# A nanobody against ribosome hibernation promoting factor

Target, ribosome hibernation promoting factor from Pseudomonadota: MQIDIQSRHFTLTEALRGYIKRRLGFALGSRDEHIRRVRVRLSDVNGPKGGDDKCCHVQVTLEHLPDIVIKDTEADLYRAIDRAADRADRTLGRRLARQRTRGRSTAMRPQLTTAEIL

Starting nanobody (VHH): QVQLQESGGGLVQAGGSLRLSCAASGSISSINLMGWYRQAPGKEREFVAAITSYGRPDYADSVKGRFTISRDNAKNTVYLQMNSLKPEDTAVYYCAVALFGRTIKEYWGQGTQVTVSS

In silico complex, binder last:
């Protein structure tokens, strides 16, 4: 799985780059065949009004589905990374499960769908 | 400034256990990430384990299931319980911490020797 990491406003250290790769590898690695690329962008969103100021933006490019885009902003950058990774994993899981349930057939019957007939 | 004091290294037979400790002191408001790296002779330094301030651990694949990281935030101390030690775990183990402010700052201990004999 290819993970591209960029930061705005601070230098990526070895520890931070490693953490992101391991965390996203853990969260998304079981579904690697569906993923073309993961792009992570980190920023320090210091506005005059303060508050939570570390943002993790995760974009997951999928083979045959629309991109997953997650933004998570927290006071702790590692927490922003963790929550973004968890949300990306959950979103990907939901999309794959939806595809397996065969979409938009008419009223569901236990054993047969319209697509199976002709 | 942050000073790191490692302890708990030594000589142990294969299959044995050791517990490393690292206490951080100095001008610290909070430590975002605490962890361990190791360097064997003639090799590059490698990641072993890290733990966030809210307790999420992260492990290298080579130590998963054998090593356990924990931290005591009140004491600014990180621990590495190393079980089922193998000769390939022989290295100098370095404590490392990361603090986030306007920049990311990393501090490293001087290292403690771990030697696993067959």
């Amino acid at each position: 799985m290819q993970i591209d990491i960029q930061s705005r406003h601070f230098t990526l250290t070895e520890a931070l780059r490693g953490y992101i790769k391991r965390r996203l590898g853990f969260a998304l690695g079981s579904r690697d065949e569906h993923i073309r690329r993961v792009r992570v962008r980190l920023s320090d969103v210091n506005g005059p009004k303060g508050g939570d100021d570390k943002c993790c933006h995760v974009q997951v490019t999928l083979e045959h589905l629309p991109d997953i885009v997650i933004k998570d902003t927290e006071a702790d950058l590692y927490r922003a990374i963790d929550r973004a990774a968890d949300r990306a994993d959950r979103t990907l899981g939901r999309r794959l499960a939806r595809q397996r349930t065969r979409g938009r057939s008419t009223a569901m019957r236990p054993q047969l769908t319209t697509a199976e007939i002709l | 400034q942050v000073q790191l004091q490692e302890s708990g290294g030594g000589l142990v037979q294969a299959g044995g256990s050791l517990r490393l400790s690292c206490a951080a002191s100095g001008s610290i408001s909070s430590i975002n990430l605490m962890g361990w790296y190791r360097q064997a002779p003639g090799k590059e330094r490698e990641f072993v384990a890290a733990i966030t301030s809210y307790g999420r651990p992260d492990y290298a694949d080579s130590v998963k299931g054998r090593f356990t990281i924990s931290r005591d935030n009140a004491k600014n101390t990180v621990y590495l319980q190393m079980n089922s030690l193998k000769p390939e775990d022989t290295a100098v183990y370095y404590c490392a911490v990361a603090l986030f402010g306007r920049t990311i700052k990393e501090y490293w201990g001087q290292g403690t020797q771990v030697t696993v004999s067959s």

The site spans two helical stretches of the target: E14, A15, L16, Y19, R22 and R23 in one, and L77, Y78, R79 and D82 in the other. Loop residues F10, T13, A75 and D76 and strand residue K54 complete it. Numbering runs sequentially along each chain and follows no antibody scheme.

All structures and binding outcomes here come from computed predictions, not measurements. Each step makes replacements in the template, the best design so far, which is initially the starting nanobody.

## CDR2 and CDR3 across the site

Step 1 is Y54I+R56N+Y59D, all in CDR2. Binder Y54 hydrogen-bonds to target D82 and the backbone of Y78 and R79, binder R56 forms a salt bridge with D82, and Y59 has no stable contact. The predicted effect is strongly negative. The model cannot place the nanobody reliably. Losing both partners of D82 is a plausible cause, though the three replacements cannot be separated.

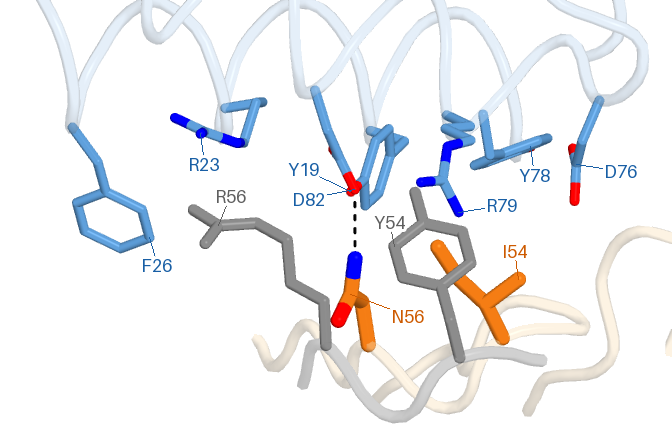
Y54I+R56N near target R23, R79 and D82, with old side chains gray, new ones orange and target residues blue. Only one of the repeated predictions is pictured each time, with dashes for its possible hydrogen bonds; the discussion ignores those that don't recur across predictions.

Step 2, E106Y, replaces a CDR3 glutamate that rests against target T13 and hydrogen-bonds to it. The variant is predicted to bind much more weakly. No dependable binding mode emerges; perhaps the bulky ring cannot reproduce the glutamate's polar contact.

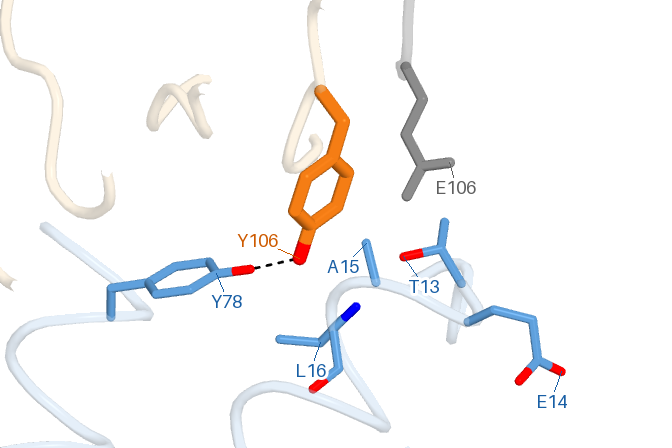
E106Y beside target T13, E14 and A15.

Step 3, Y54G, removes the side chain that lies against target R79 and bonds to D82 and the helix backbone. This is predicted to be highly deleterious. The complex is again uncertain, but the single replacement suggests that the tyrosine is an anchor. Glycine may also loosen CDR2.

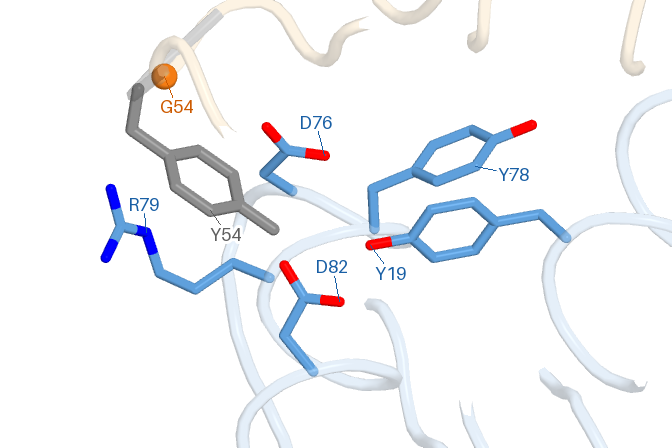
Y54G with target Y78, R79 and D82.

Step 4, F100W, enlarges a CDR3 ring that sits against target L77 and Y78. The replacement is predicted to be neutral, and the template stays. W100 contacts target F10, K54 and L77, while binder E106 gains contact with target A15. The larger ring seems to trade one patch of surface for another.

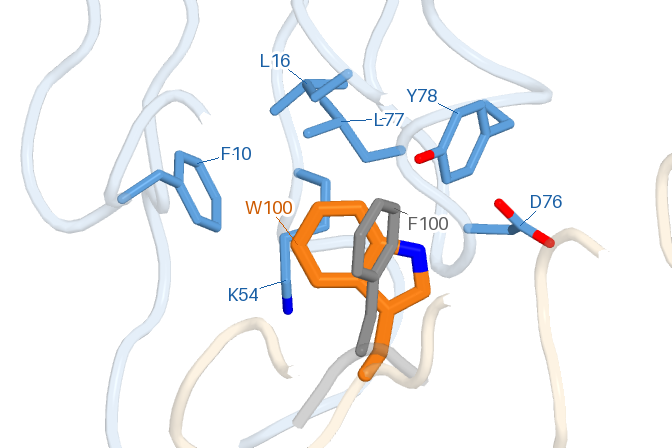
F100W among target F10, K54, L77 and Y78.

Step 5 is Y54I+Y59H+F100I. It changes the tyrosine bonded to target Y78, R79 and D82, a tyrosine with no lasting contact, and the ring on target L77 and Y78. The predicted effect is negative. New contacts cannot be assigned with confidence. Isoleucine's inability to make side-chain hydrogen bonds at position 54 may contribute, but this step does not isolate it.

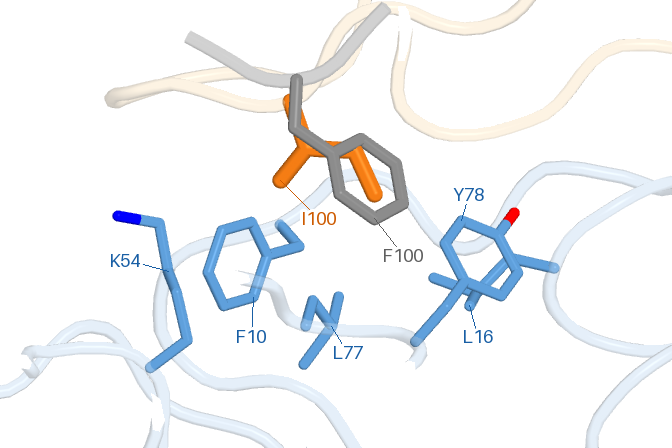
F100I near target L16, L77 and Y78.

## The surface between target F10, Y19 and Y78

Step 6, I104P, changes a CDR3 residue touching target F10 and T13. The design is predicted to bind more tightly and becomes the template. P104 keeps both contacts. Binder F100 shifts from target Y78 toward F10 and K54, and binder E106 gains a hydrogen bond to the backbone of target E14. Proline restricts the backbone, so it may hold the loop in a shape that suits its neighbours.

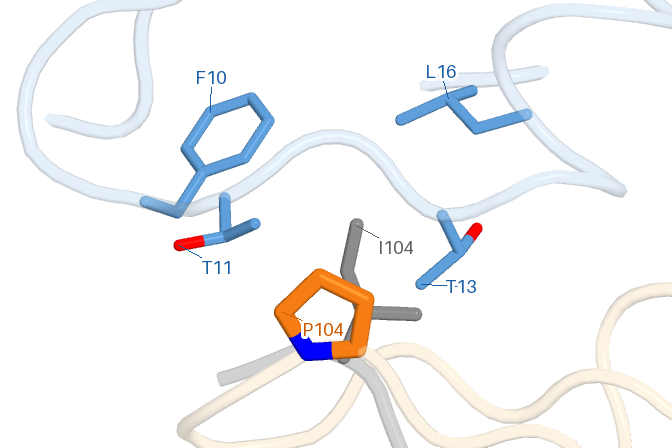
I104P against target F10, T13 and L16.

Step 7 is T52P+F100S+P104I. In the template, T52 touches target Y19, F100 touches F10, K54 and L77, and P104 touches F10 and T13. The combination is predicted to be strongly deleterious. P52 only grazes Y19, S100 bonds to the L77 backbone, and I104 meets F10 and L77. The hydrogen bonds from binder Y54 to target D82 and from binder E106 to target E14 disappear. Both loops seem disturbed, and no single replacement can take the blame.

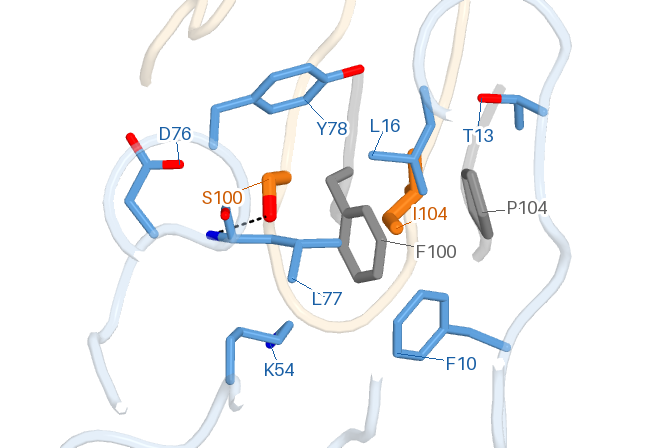
F100S+P104I with target F10, T13, K54 and L77.

Step 8, L33V, shortens a CDR1 side chain nestled against target Y19 and Y78. Its predicted effect is large and negative. The model settles on no clear arrangement. Valine is also hydrophobic, so the likely problem is shape: it is shorter and branches closer to the backbone, and may fail to reach both rings.

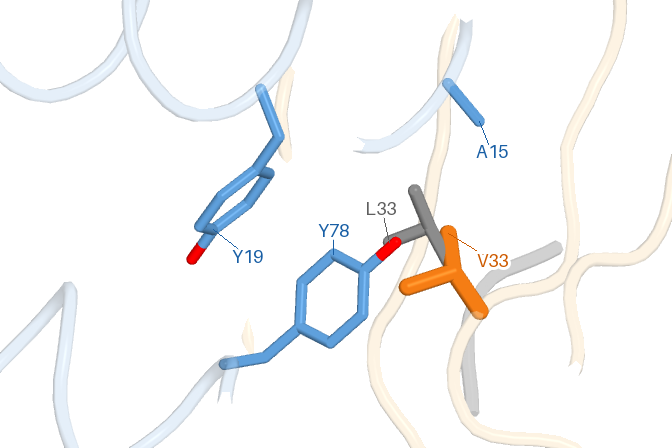
L33V near target A15, Y19 and Y78.

Step 9, A98D, replaces a CDR3 alanine that only brushes target A15 and Y78. This variant is predicted to bind much more tightly, and D98 joins P104 in the template. The aspartate hydrogen-bonds to target T13 and Y78 and fits against both of them and A15. It probably fills an underused space where two target hydroxyl groups can donate hydrogen bonds to a carboxylate.

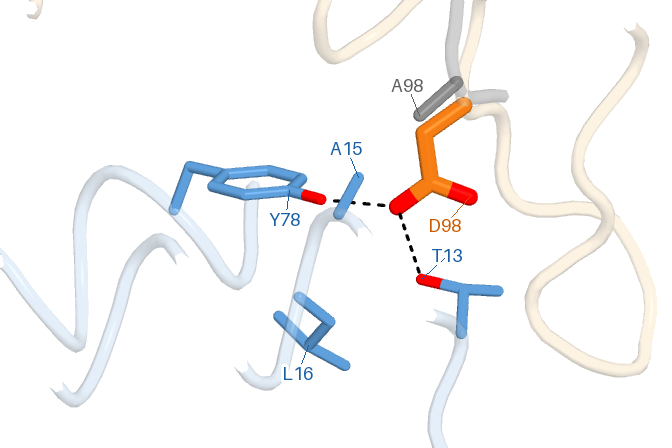
A98D among target T13, A15, L16 and Y78.

Step 10 is I31N+L99D+F100V. Neither I31 in CDR1 nor L99 in CDR3 contacts the target consistently, while F100 now lies on target K54, L77 and Y78. The predicted effect is positive, and all three replacements enter the template. N31 bonds to the backbone of target A75 and touches D76, D99 has no regular partner, and V100 keeps L77 and Y78. Binder P104 gains target L16, while binder N32 loses Y78. The new hydrogen bond may help, as may trading an unengaged hydrophobic residue for a polar one, but the credit belongs to the set.

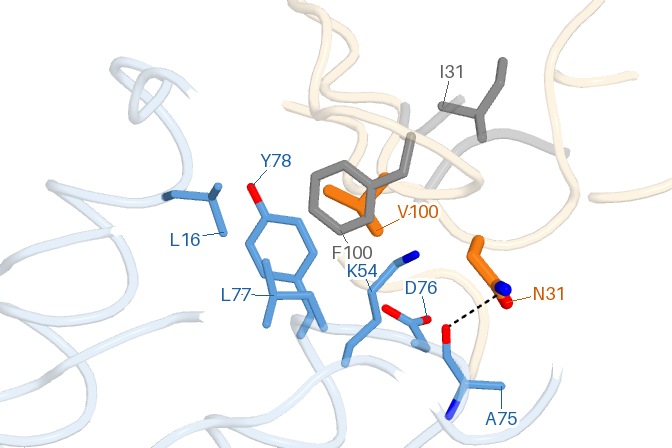
F100V+I31N beside target A75, D76, L77 and Y78.

## CDR2 around target D82

Step 11, R56D, reverses the charge of a residue that pairs with target D82 while lying close to the like-charged R23. The result is predicted to bind far more weakly. D56 sits near D82 and forms no salt bridge with R23. Turning attraction to D82 into repulsion is the likely cost. Elsewhere, binder N31 gains a bond to the target L77 backbone, while binder D98 and P104 lose their packing against target Y78 and L16, respectively.

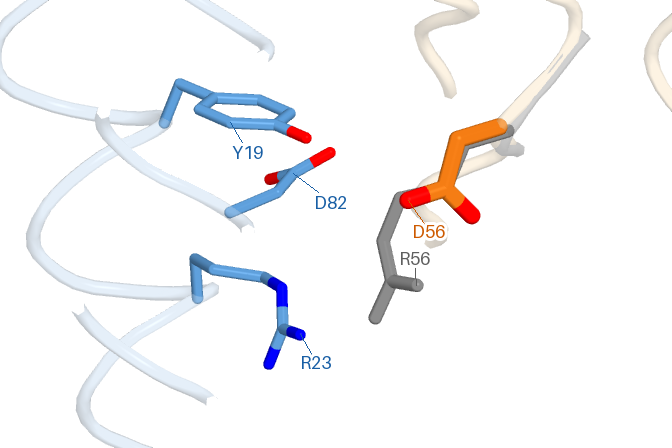
R56D with target Y19, R23 and D82.

Step 12, Y54D, replaces the ring that rests on target R79 and D82 and bonds to D82 and the backbone of Y78 and R79. It is predicted to be severely deleterious. D54 forms a salt bridge with R79 but loses the tyrosine's hydrogen bonds, and the peripheral shifts of step 11 recur. One ion pair apparently cannot stand in for a ring with several polar contacts.

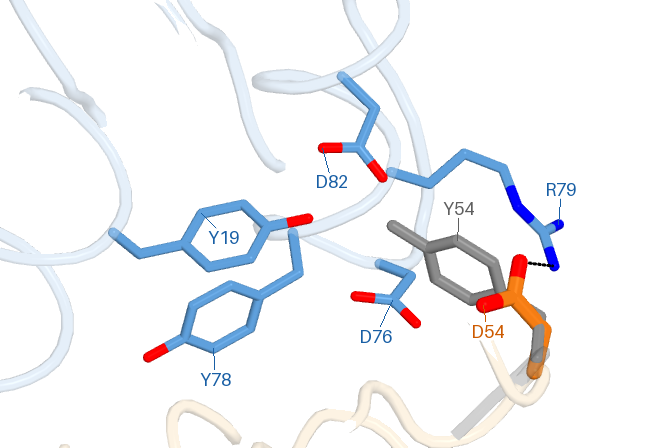
Y54D near target D76, R79 and D82.

Step 13, Y54F, removes only the hydroxyl from the same tyrosine on target R79 and D82. The predicted effect is negative. F54 lies against target D76, Y78, R79 and D82 but makes no hydrogen bonds. The loss points to a role for the hydroxyl, and its smaller size compared with aspartate suggests that the ring also contributes.

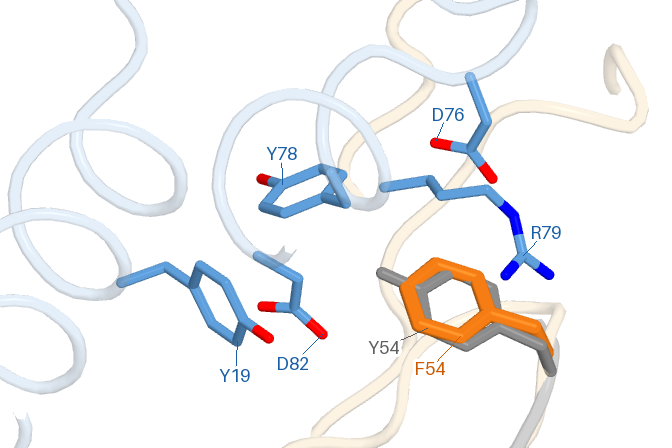
Y54F against target D76, Y78, R79 and D82.

Step 14 is R56W+D98G+G101R. R56 pairs with target D82, D98 bonds to target T13 and Y78, and G101 scarcely reaches target K54. Together they have a strongly negative predicted effect. The nanobody's placement becomes unreliable. Removing two polar anchors is a reasonable explanation, although the share of each replacement is unknown.

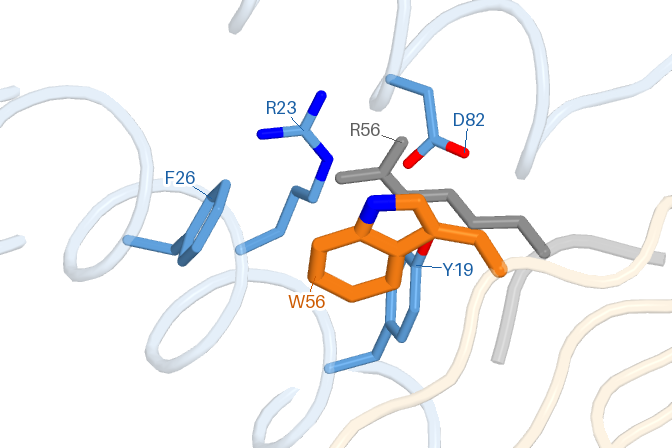
R56W near target Y19, R23, F26 and D82.

Step 15, Y54H, puts a smaller polar ring in place of the tyrosine bonded to target D82 and the helix backbone. The variant is predicted to bind more weakly. H54 still touches R79 and bonds to D82, but the backbone bonds are gone and the shifts of step 11 return. Histidine probably lacks the reach to serve all the tyrosine's partners.

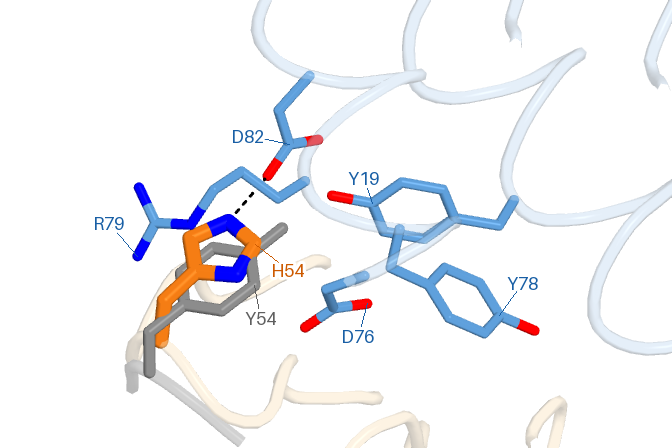
Y54H with target Y78, R79 and D82.

## Beside target Y19 and T13

Step 16, T52S, takes a methyl group from the CDR2 residue resting on target Y19. This is predicted to be highly deleterious. S52 loses Y19 and only skims target Y78. Binder Y54 loses its bond to the target R79 backbone, and the shifts of step 11 appear again. The methyl likely supplies packing and helps position the loop.

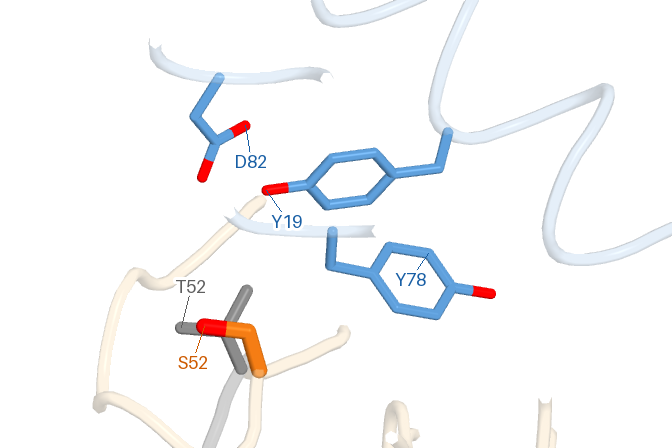
T52S beside target Y19 and Y78.

Step 17, K105H, changes a CDR3 residue in marginal contact with target T13. The predicted effect is negative. H105 touches T13 just as lightly, so the local contacts do not explain the result. The shifts of step 11 recur, but they accompany too many different replacements to identify a specific cause.

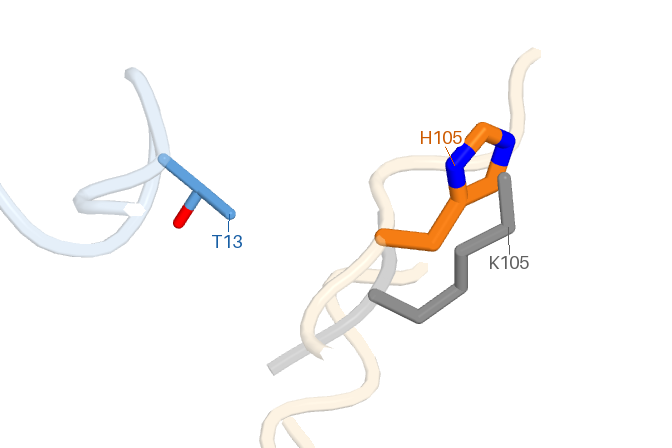
K105H next to target T13.

## The whole interface

The best design is the template from step 10: QVQLQESGGGLVQAGGSLRLSCAASGSISSNNLMGWYRQAPGKEREFVAAITSYGRPDYADSVKGRFTISRDNAKNTVYLQMNSLKPEDTAVYYCAVDDVGRTPKEYWGQGTQVTVSS

It carries I31N+A98D+L99D+F100V+I104P, has a confidently modelled interface, and is predicted to bind much more tightly than the starting nanobody.

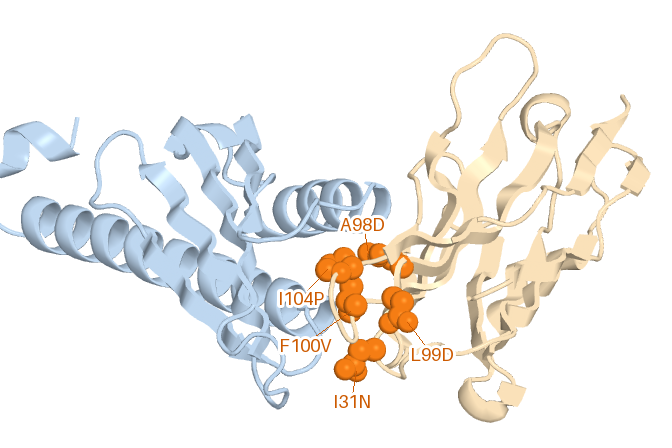
The final complex, with the target pale blue, the binder pale orange and side chains that differ from the start as orange spheres.

The predictions favor a binder that surrounds target Y78 with close packing and well-placed hydrogen bonds. Binder position 54 does best as tyrosine, whose ring and hydroxyl engage target Y78, R79 and D82. Position 56 favors arginine opposite D82, and position 98 favors aspartate between target T13 and Y78. Against target Y19, the preferred shapes are leucine at 33 and threonine at 52.

Along the rest of CDR3, the predictions favor proline at 104, by target F10 and L16, and glutamate at 106, by the backbone of E14 and A15. Position 100 seems to accept hydrophobic side chains of different sizes near target L77, although V100, like N31 and D99, is supported only as part of a set. Binder R45 and D58 form modelled salt bridges with target E14 and R22, respectively, but remain untested.

The predictions argue against trimming binder L33 or T52, placing an acid at 54 or 56 near target D82, giving up the Y54 hydroxyl, or putting tyrosine at 106. On this surface, even one missing carbon can carry a large predicted cost.